The target is a trypsin-like peptidase domain-containing protein from Corynebacterium.

Target sequence: MLPSNLARITNGSRYCSGVLCTPDTVLTCAHFFRDVSGTTFIWIRGKRLVYKELKIIPGTDVAVLTLPTRISIAPDELPTFGPSPLPGALTATFGLGGTTRSNSHFRVRHGRFFMRVPFAMSRDRKTKVRPAGWIFNHNAAVLGDSGGPVYSNGKLFAVQSMIMAPGGVNTHVATVALVDEAMIR

Starting minibinder: MIYYDLDDFSDEELRQLIIQQIAFIDFFAGERDSGELVAEVYGLNFEELKEFYKNYISEFLEEV

Structure prediction before any mutation:
Amino acid sequence: MLPSNLARITNGSRYCSGVLCTPDTVLTCAHFFRDVSGTTFIWIRGKRLVYKELKIIPGTDVAVLTLPTRISIAPDELPTFGPSPLPGALTATFGLGGTTRSNSHFRVRHGRFFMRVPFAMSRDRKTKVRPAGWIFNHNAAVLGDSGGPVYSNGKLFAVQSMIMAPGGVNTHVATVALVDEAMIR
Amino acid sequence: MIYYDLDDFSDEELRQLIIQQIAFIDFFAGERDSGELVAEVYGLNFEELKEFYKNYISEFLEEV
């Protein structure tokens, strides 16, 4: 069972997560689009779509996809934006990491917001996030979760981006890219 | 302040970011002598701070 606003974004065998923020606008991670080849599909509410427009938000790991048609969805199923929370706040990250298209169950990663940081950069130095949030999740984020929405107090404040994994050992710490409503206008 | 890359930080801003992240990594990843690392960081100039970030701090982060 999928949340009505959760999207799967696929390019060949690669995939990531995203969130429908208006009937025709999906937020996701930017790093997914760095190495795409062929057609990228968006799977949302039983539809397979090809985006009309891709906008990369400068300097952070956020992308905005404009869909070619409006998705039928109730207004209360779309997220409401809010600010990053205070340290210690409960968070919920939704994503499709560890799932397949034939079994499109989502995962919820419950955690706590640890802090804002002004900047974070990936090991390969190709992904930068500004500003970022650090979240400890009880169940660690995994490959495919990037782009998925992060909520606190019922409000969308970030998308999943990176994890802390020294030596390949997942610490349950996620680096999330903070978002705001101006990004989708 | 907008930080598009490490070059947008002052020496002191980048030093404090690195020290904060050393403590954070030590807390969650364990098995680190954060005191020795912090002492090292206080001795670094700006170019060395940038290299420290790239070779140590960013090494722990990967996309998912």

All structures and binding effects described here are computed, not measured.

## Design 1: I2L/F9L/E62K

Change: I2L/F9L/E62K. Predicted hold on the target: far looser, so the starting sequence remains the baseline. In the binder's opening loop, Ile2 rests against target Arg130 and Phe9 against target Phe119, while Glu62, in its strand, forms a salt bridge with target Arg123. Lysine would turn that attraction into repulsion, but the variant yields no reliable model, and no single swap can be blamed.

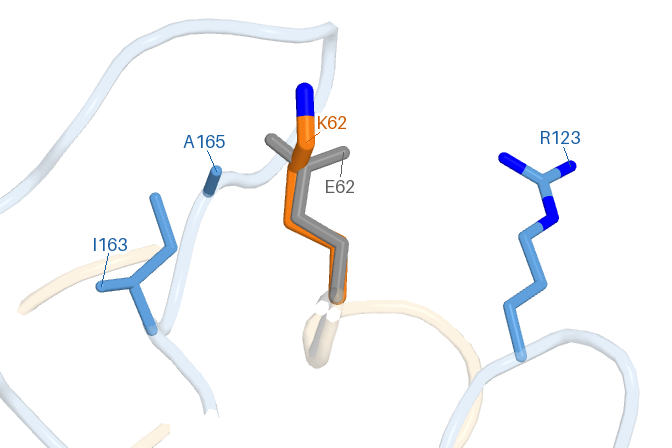
E62K beside target Arg123, Ile163 and Ala165, with the old side chain gray, the new one orange and target residues blue. In every panel, a dashed line is a polar contact in that particular model; a bond that most other predictions lack is treated as absent in the text.

## Design 2: K54H

With K54H, the binder is predicted to bind more strongly, and this becomes the baseline. Lys54, in helix 3, holds a positive charge close to target Arg125. Histidine hydrogen-bonds to that arginine and also touches target Met121. The gain probably comes from exchanging repulsion for a mostly neutral ring that fits against both.

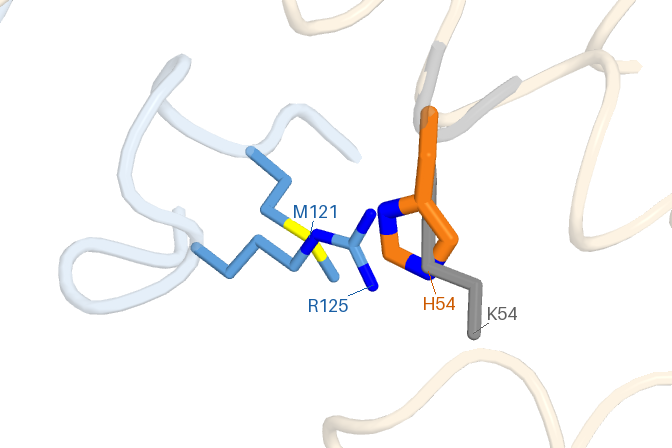
K54H with target Met121 and Arg125.

## Design 3: N55D

Adding N55D leaves the modelled grip about unchanged, and the baseline stays. Neither asparagine nor aspartate keeps a steady target contact at this helix 3 position, so the new charge appears to find no partner.

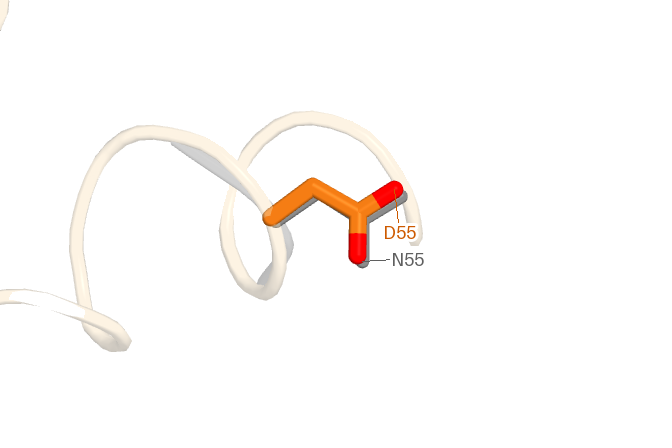
N55D, with no target residue near enough to draw.

## Design 4: F24Y/H54D/V64I

F24Y/H54D/V64I is predicted to lower affinity sharply and is dropped. The binder's Phe24, in helix 1, sits on a hydrophobic patch including target Phe114, Trp134 and Met164. His54 lies against target Met121 and Arg125, and the terminal Val64 nestles by target Val142 and Ile163. A hydroxyl on the patch or the loss of the histidine ring could hurt, but without a dependable model of the complex the cause is unresolved.

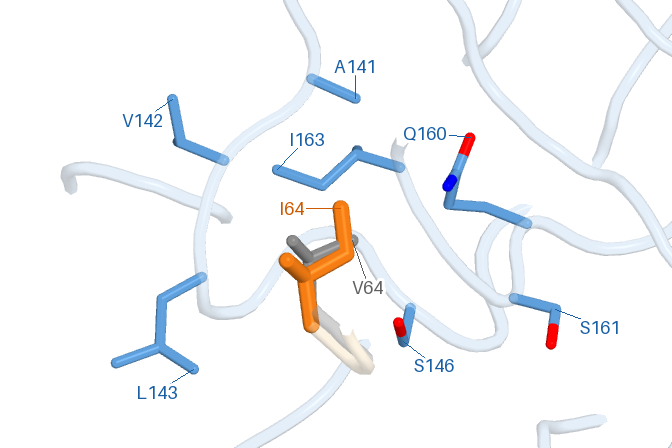
V64I among target residues including Ala141, Val142, Leu143 and Ile163.

## Design 5: S58A/E63A

For S58A/E63A, we'd expect stronger binding than the baseline's, and both swaps carry forward. In helix 3, Ala58 keeps serine's backbone hydrogen bond to target Arg123 but no longer touches target Met121. In the strand, Ala63 still meets target His31 and Thr127. It gives up glutamate's hydrogen bonds and salt bridge to target Arg34, but also removes a negative charge near target Asp124. That relief may outweigh the losses, though Ala58 could contribute too.

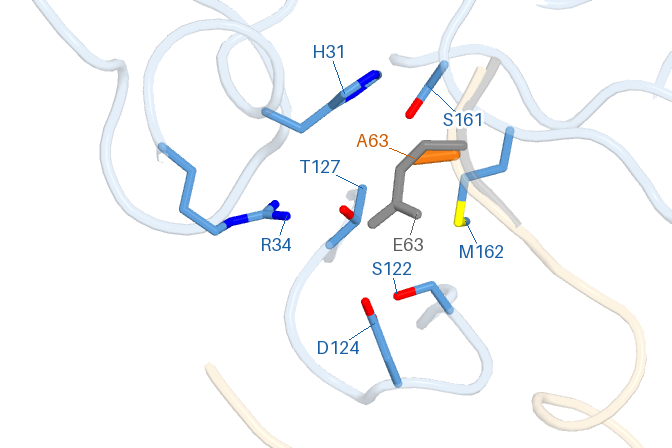
E63A with nearby target residues including His31, Arg34, Asp124 and Thr127.

## Design 6: H54K/A63E

Change: H54K/A63E. Computed hold: looser, so the baseline stands. Both swaps restore starting residues. The binder's Lys54 loses touch with target Met121, and Glu63 regains the bridge to target Arg34 along with its proximity to target Asp124. The result fits the lysine penalty seen in design 2, so it cannot establish a separate cost for glutamate.

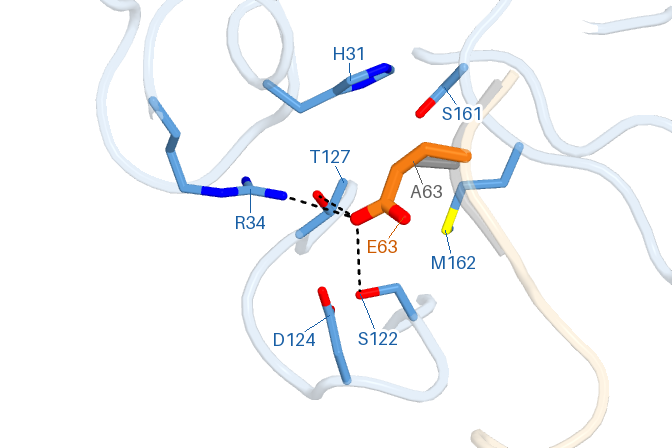
A63E near target His31, Arg34, Ser122, Asp124 and Thr127.

## Design 7: L61F

Given L61F, the binder should bind more strongly according to the prediction, making this the new baseline. Both residues at this strand position pair with the backbone of target Arg123 and contact target Trp134, Met162 and Met164. Since the partners are the same, the larger aromatic side chain likely fills this hydrophobic site more completely.

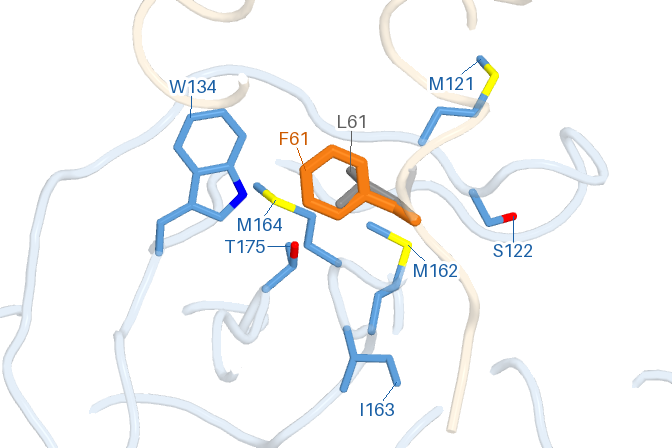
L61F among target residues including Trp134, Met162 and Met164.

## Design 8: D5E/E59S

Putting D5E/E59S on the baseline leaves its predicted grip much the same, and neither swap is kept. The longer Glu5 preserves the opening loop's salt bridge to target Lys128. In helix 3, Ser59 loses glutamate's bridge to target Arg123 but retains the backbone hydrogen bond, suggesting that this bridge is dispensable.

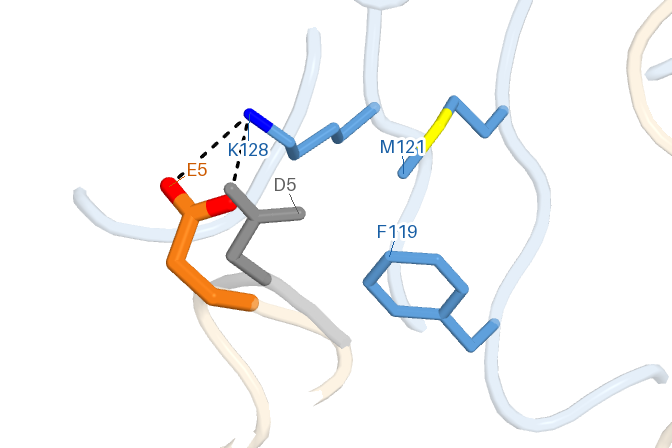
D5E beside target Phe119, Met121 and Lys128.

## Design 9: L17F/E59Q/A63G

L17F/E59Q/A63G is computed to lower affinity and is set aside. In helix 1, Phe17 meets target Pro118 and Phe119 just as leucine does. The binder's Gln59 only grazes target Arg123, and Gly63 loses alanine's snug contact with target His31 and Thr127. Glycine may also make the strand too flexible, although the three effects cannot be separated.

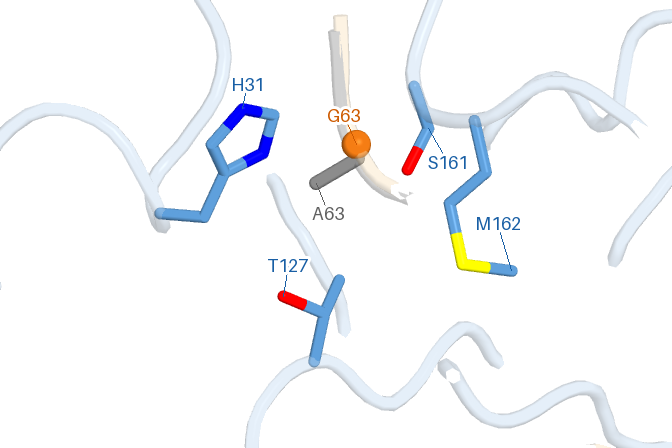
A63G with target His31, Thr127, Ser161 and Met162.

## Design 10: E62Y

For E62Y, we'd expect binding on par with the baseline's, so Glu62 stays. Tyrosine replaces the salt bridge to target Arg123 with a hydrogen bond and close contact, and the strand still pairs with the backbone of target Ile163. A polar aromatic residue can apparently stand in for the charge.

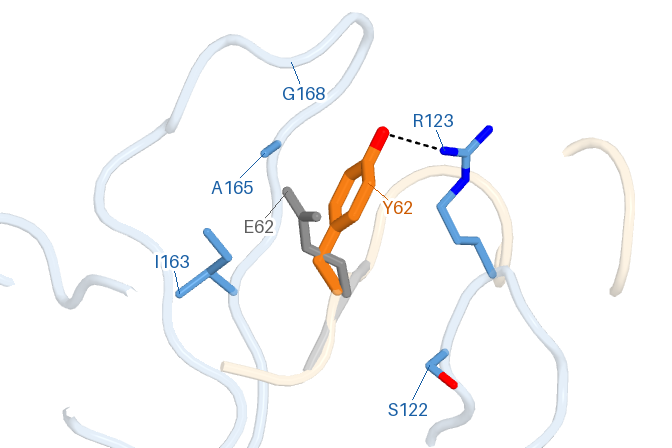
E62Y near target residues including Arg123, Ile163 and Ala165.

## Design 11: L17Q/F28P

Change: L17Q/F28P, both in helix 1. Predicted hold: much looser, and the pair is discarded. The binder's Gln17 keeps contact with target Pro118 but loses Phe119. Pro28 still reaches target Met164 and Val173, but not the rings of Phe114 and Phe136. Both swaps strip away hydrophobic contact, and proline may also distort the helix.

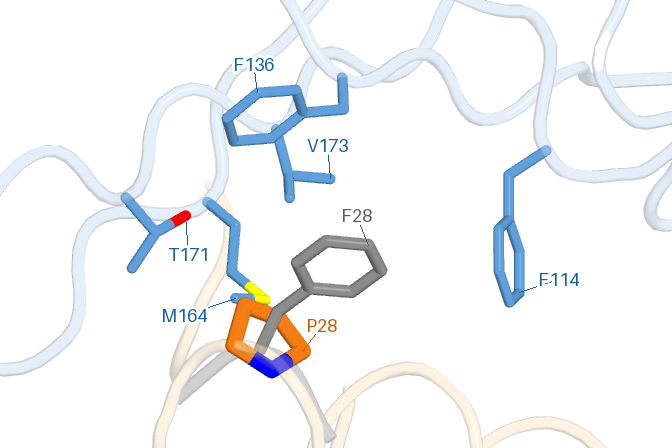
F28P facing target Phe114, Phe136, Met164, Thr171 and Val173.

## Design 12: F9L

With F9L alone, the binder is expected to bind less strongly, so Phe9 stays. Its ring reaches from the opening loop to target Phe119, whereas leucine makes no lasting target contact. The aromatic pairing seems to matter, and its loss may explain part of design 1.

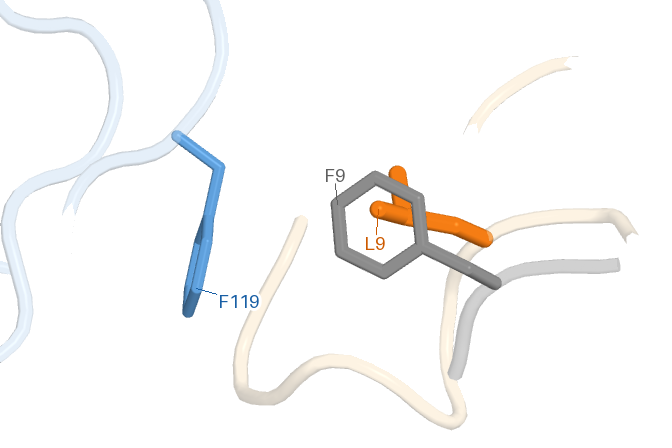
F9L beside target Phe119.

## Design 13: N55D

Adding N55D to the present baseline leaves the computed grip essentially unchanged, and it is not kept. As in design 3, neither side chain engages the target consistently from this spot in helix 3.

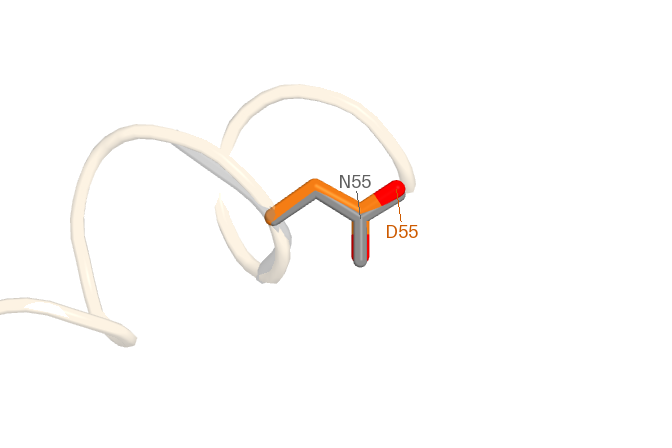
N55D, with no target residue in drawing range.

## Design 14: A23K/Y53F/E59S/V64I

A23K/Y53F/E59S/V64I is predicted to enhance affinity and becomes the baseline. Position 23, in helix 1, has no steady target contact before or after. In helix 3, Phe53 loses tyrosine's hydrogen bond to target Met121 but stays against it and target Phe119, while Ser59 keeps only its backbone bond to target Arg123.

The terminal Ile64 adds contact with target Ala141 while losing backbone bonds to target Gly144 and Ser146. Better hydrophobic filling is a plausible source of the gain, but no swap is isolated. Isoleucine is at least tolerated here, which points suspicion in design 4 toward the other two swaps.

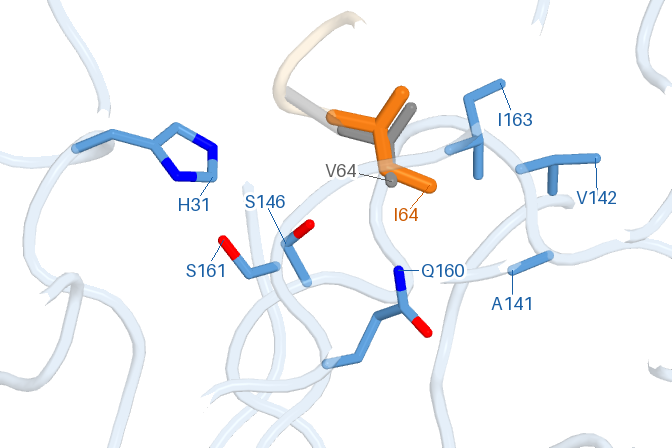
V64I surrounded by target residues including Ala141, Val142, Ser146 and Ile163.

## Design 15: E51A

For E51A, we'd expect binding to roughly match the baseline's, and Glu51 is retained. Neither residue at this helix 3 position holds a contact with the target, which fits the lack of effect.

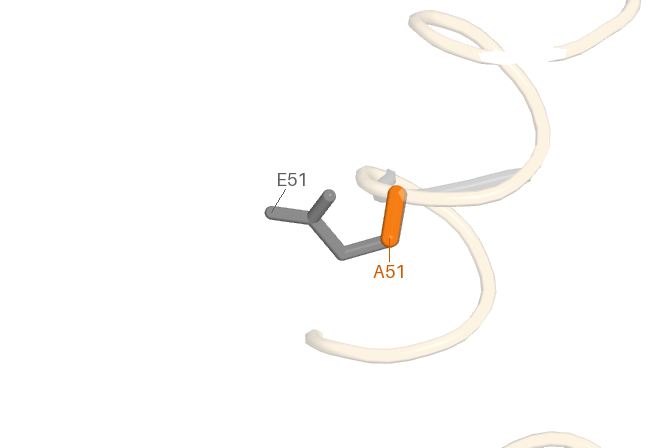
E51A, with no target residue close enough to show.

## Design 16: F53L/S59A/E62L/A63E

Change: F53L/S59A/E62L/A63E. Modelled hold: far looser, so the baseline stands. The binder's Leu53 loses target Met121, and Ala59 only brushes target Arg123. Leu62 touches that arginine but offers neither glutamate's salt bridge nor tyrosine's hydrogen bond. Glu63 again bridges to target Arg34 while approaching target Asp124. Farther off, the bridge from binder Asp5 to target Lys128 disappears. Several losses probably add up.

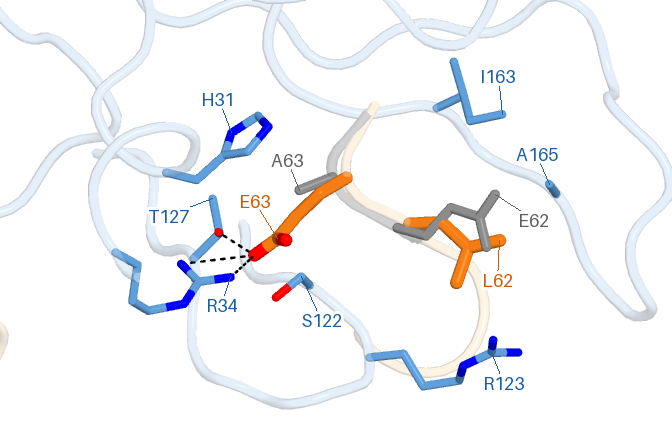
A63E and E62L with target residues including His31, Arg34, Arg123 and Ile163.

## Design 17: Y4D/L17M/F24G

With Y4D/L17M/F24G, the binder is predicted to bind more strongly, and all three swaps are kept. In the opening loop, Asp4 gives up tyrosine's contacts with target Pro58, Gly59 and Arg130. In helix 1, Met17 preserves contact with target Pro118 and Phe119, while Gly24 largely vacates the patch around target Phe114 and Trp134. These changes do not explain the gain. The loop may settle better, since binder Asp8 now forms a salt bridge with target Arg130 and binder Asp5 touches target Phe119.

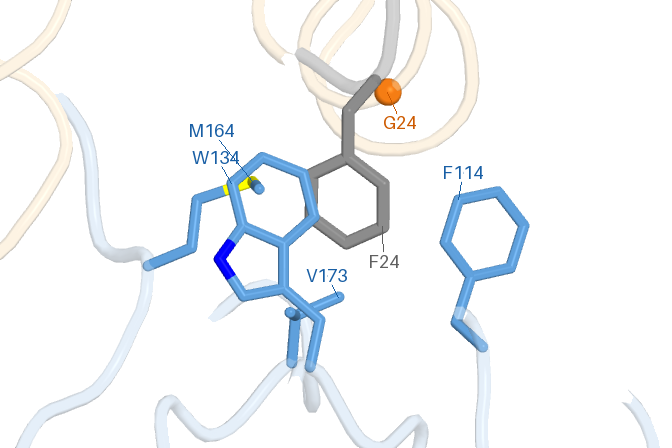
F24G opposite target Phe114, Trp134, Met164 and Val173.

## What the target favors

Design 17 is the best overall, with predicted binding far stronger than the start's.

Final sequence: MIYDDLDDFSDEELRQMIIQQIKGIDFFAGERDSGELVAEVYGLNFEELKEFFHNYIASFFEAI

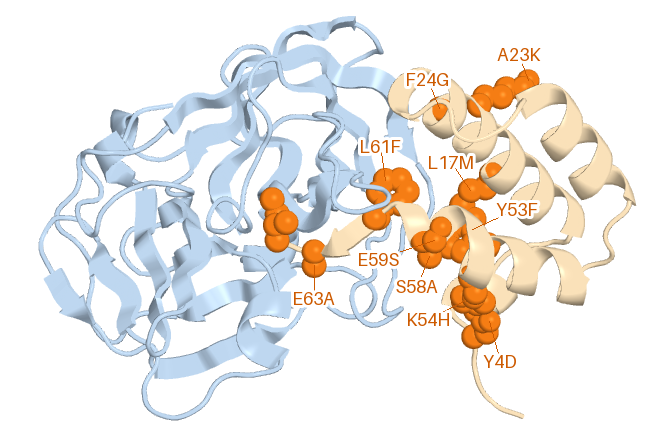
The final complex, with the target pale blue, the binder pale orange and side chains that differ from the start as orange spheres.

The predictions favor a binder whose last residues pair with the target backbone at Arg123, Ser161, Ile163 and Ala165. Along that stretch, binder position 61 prefers phenylalanine to leucine, 62 accepts glutamate or tyrosine, 63 does well with alanine, and 64 accommodates valine or isoleucine.

Elsewhere, the best-supported choices are phenylalanine at 9, against target Phe119, and histidine at 54, against target Met121 and Arg125. Evidence from combined swaps also favors leucine or methionine at 17, phenylalanine at 28 and an aromatic ring at 53. Binder Asp5 and Asp8 complement target Lys128 and Arg130. Positions 51 and 55 are indifferent to the swaps tried, and the ring at 24 can go, at least alongside Y4D/L17M.

The predictions argue against lysine at 54 and leucine at 9. Less certainly, because they appear only in combinations, they disfavor lysine or leucine at 62, glutamate or glycine at 63, glutamine at 17 and proline at 28.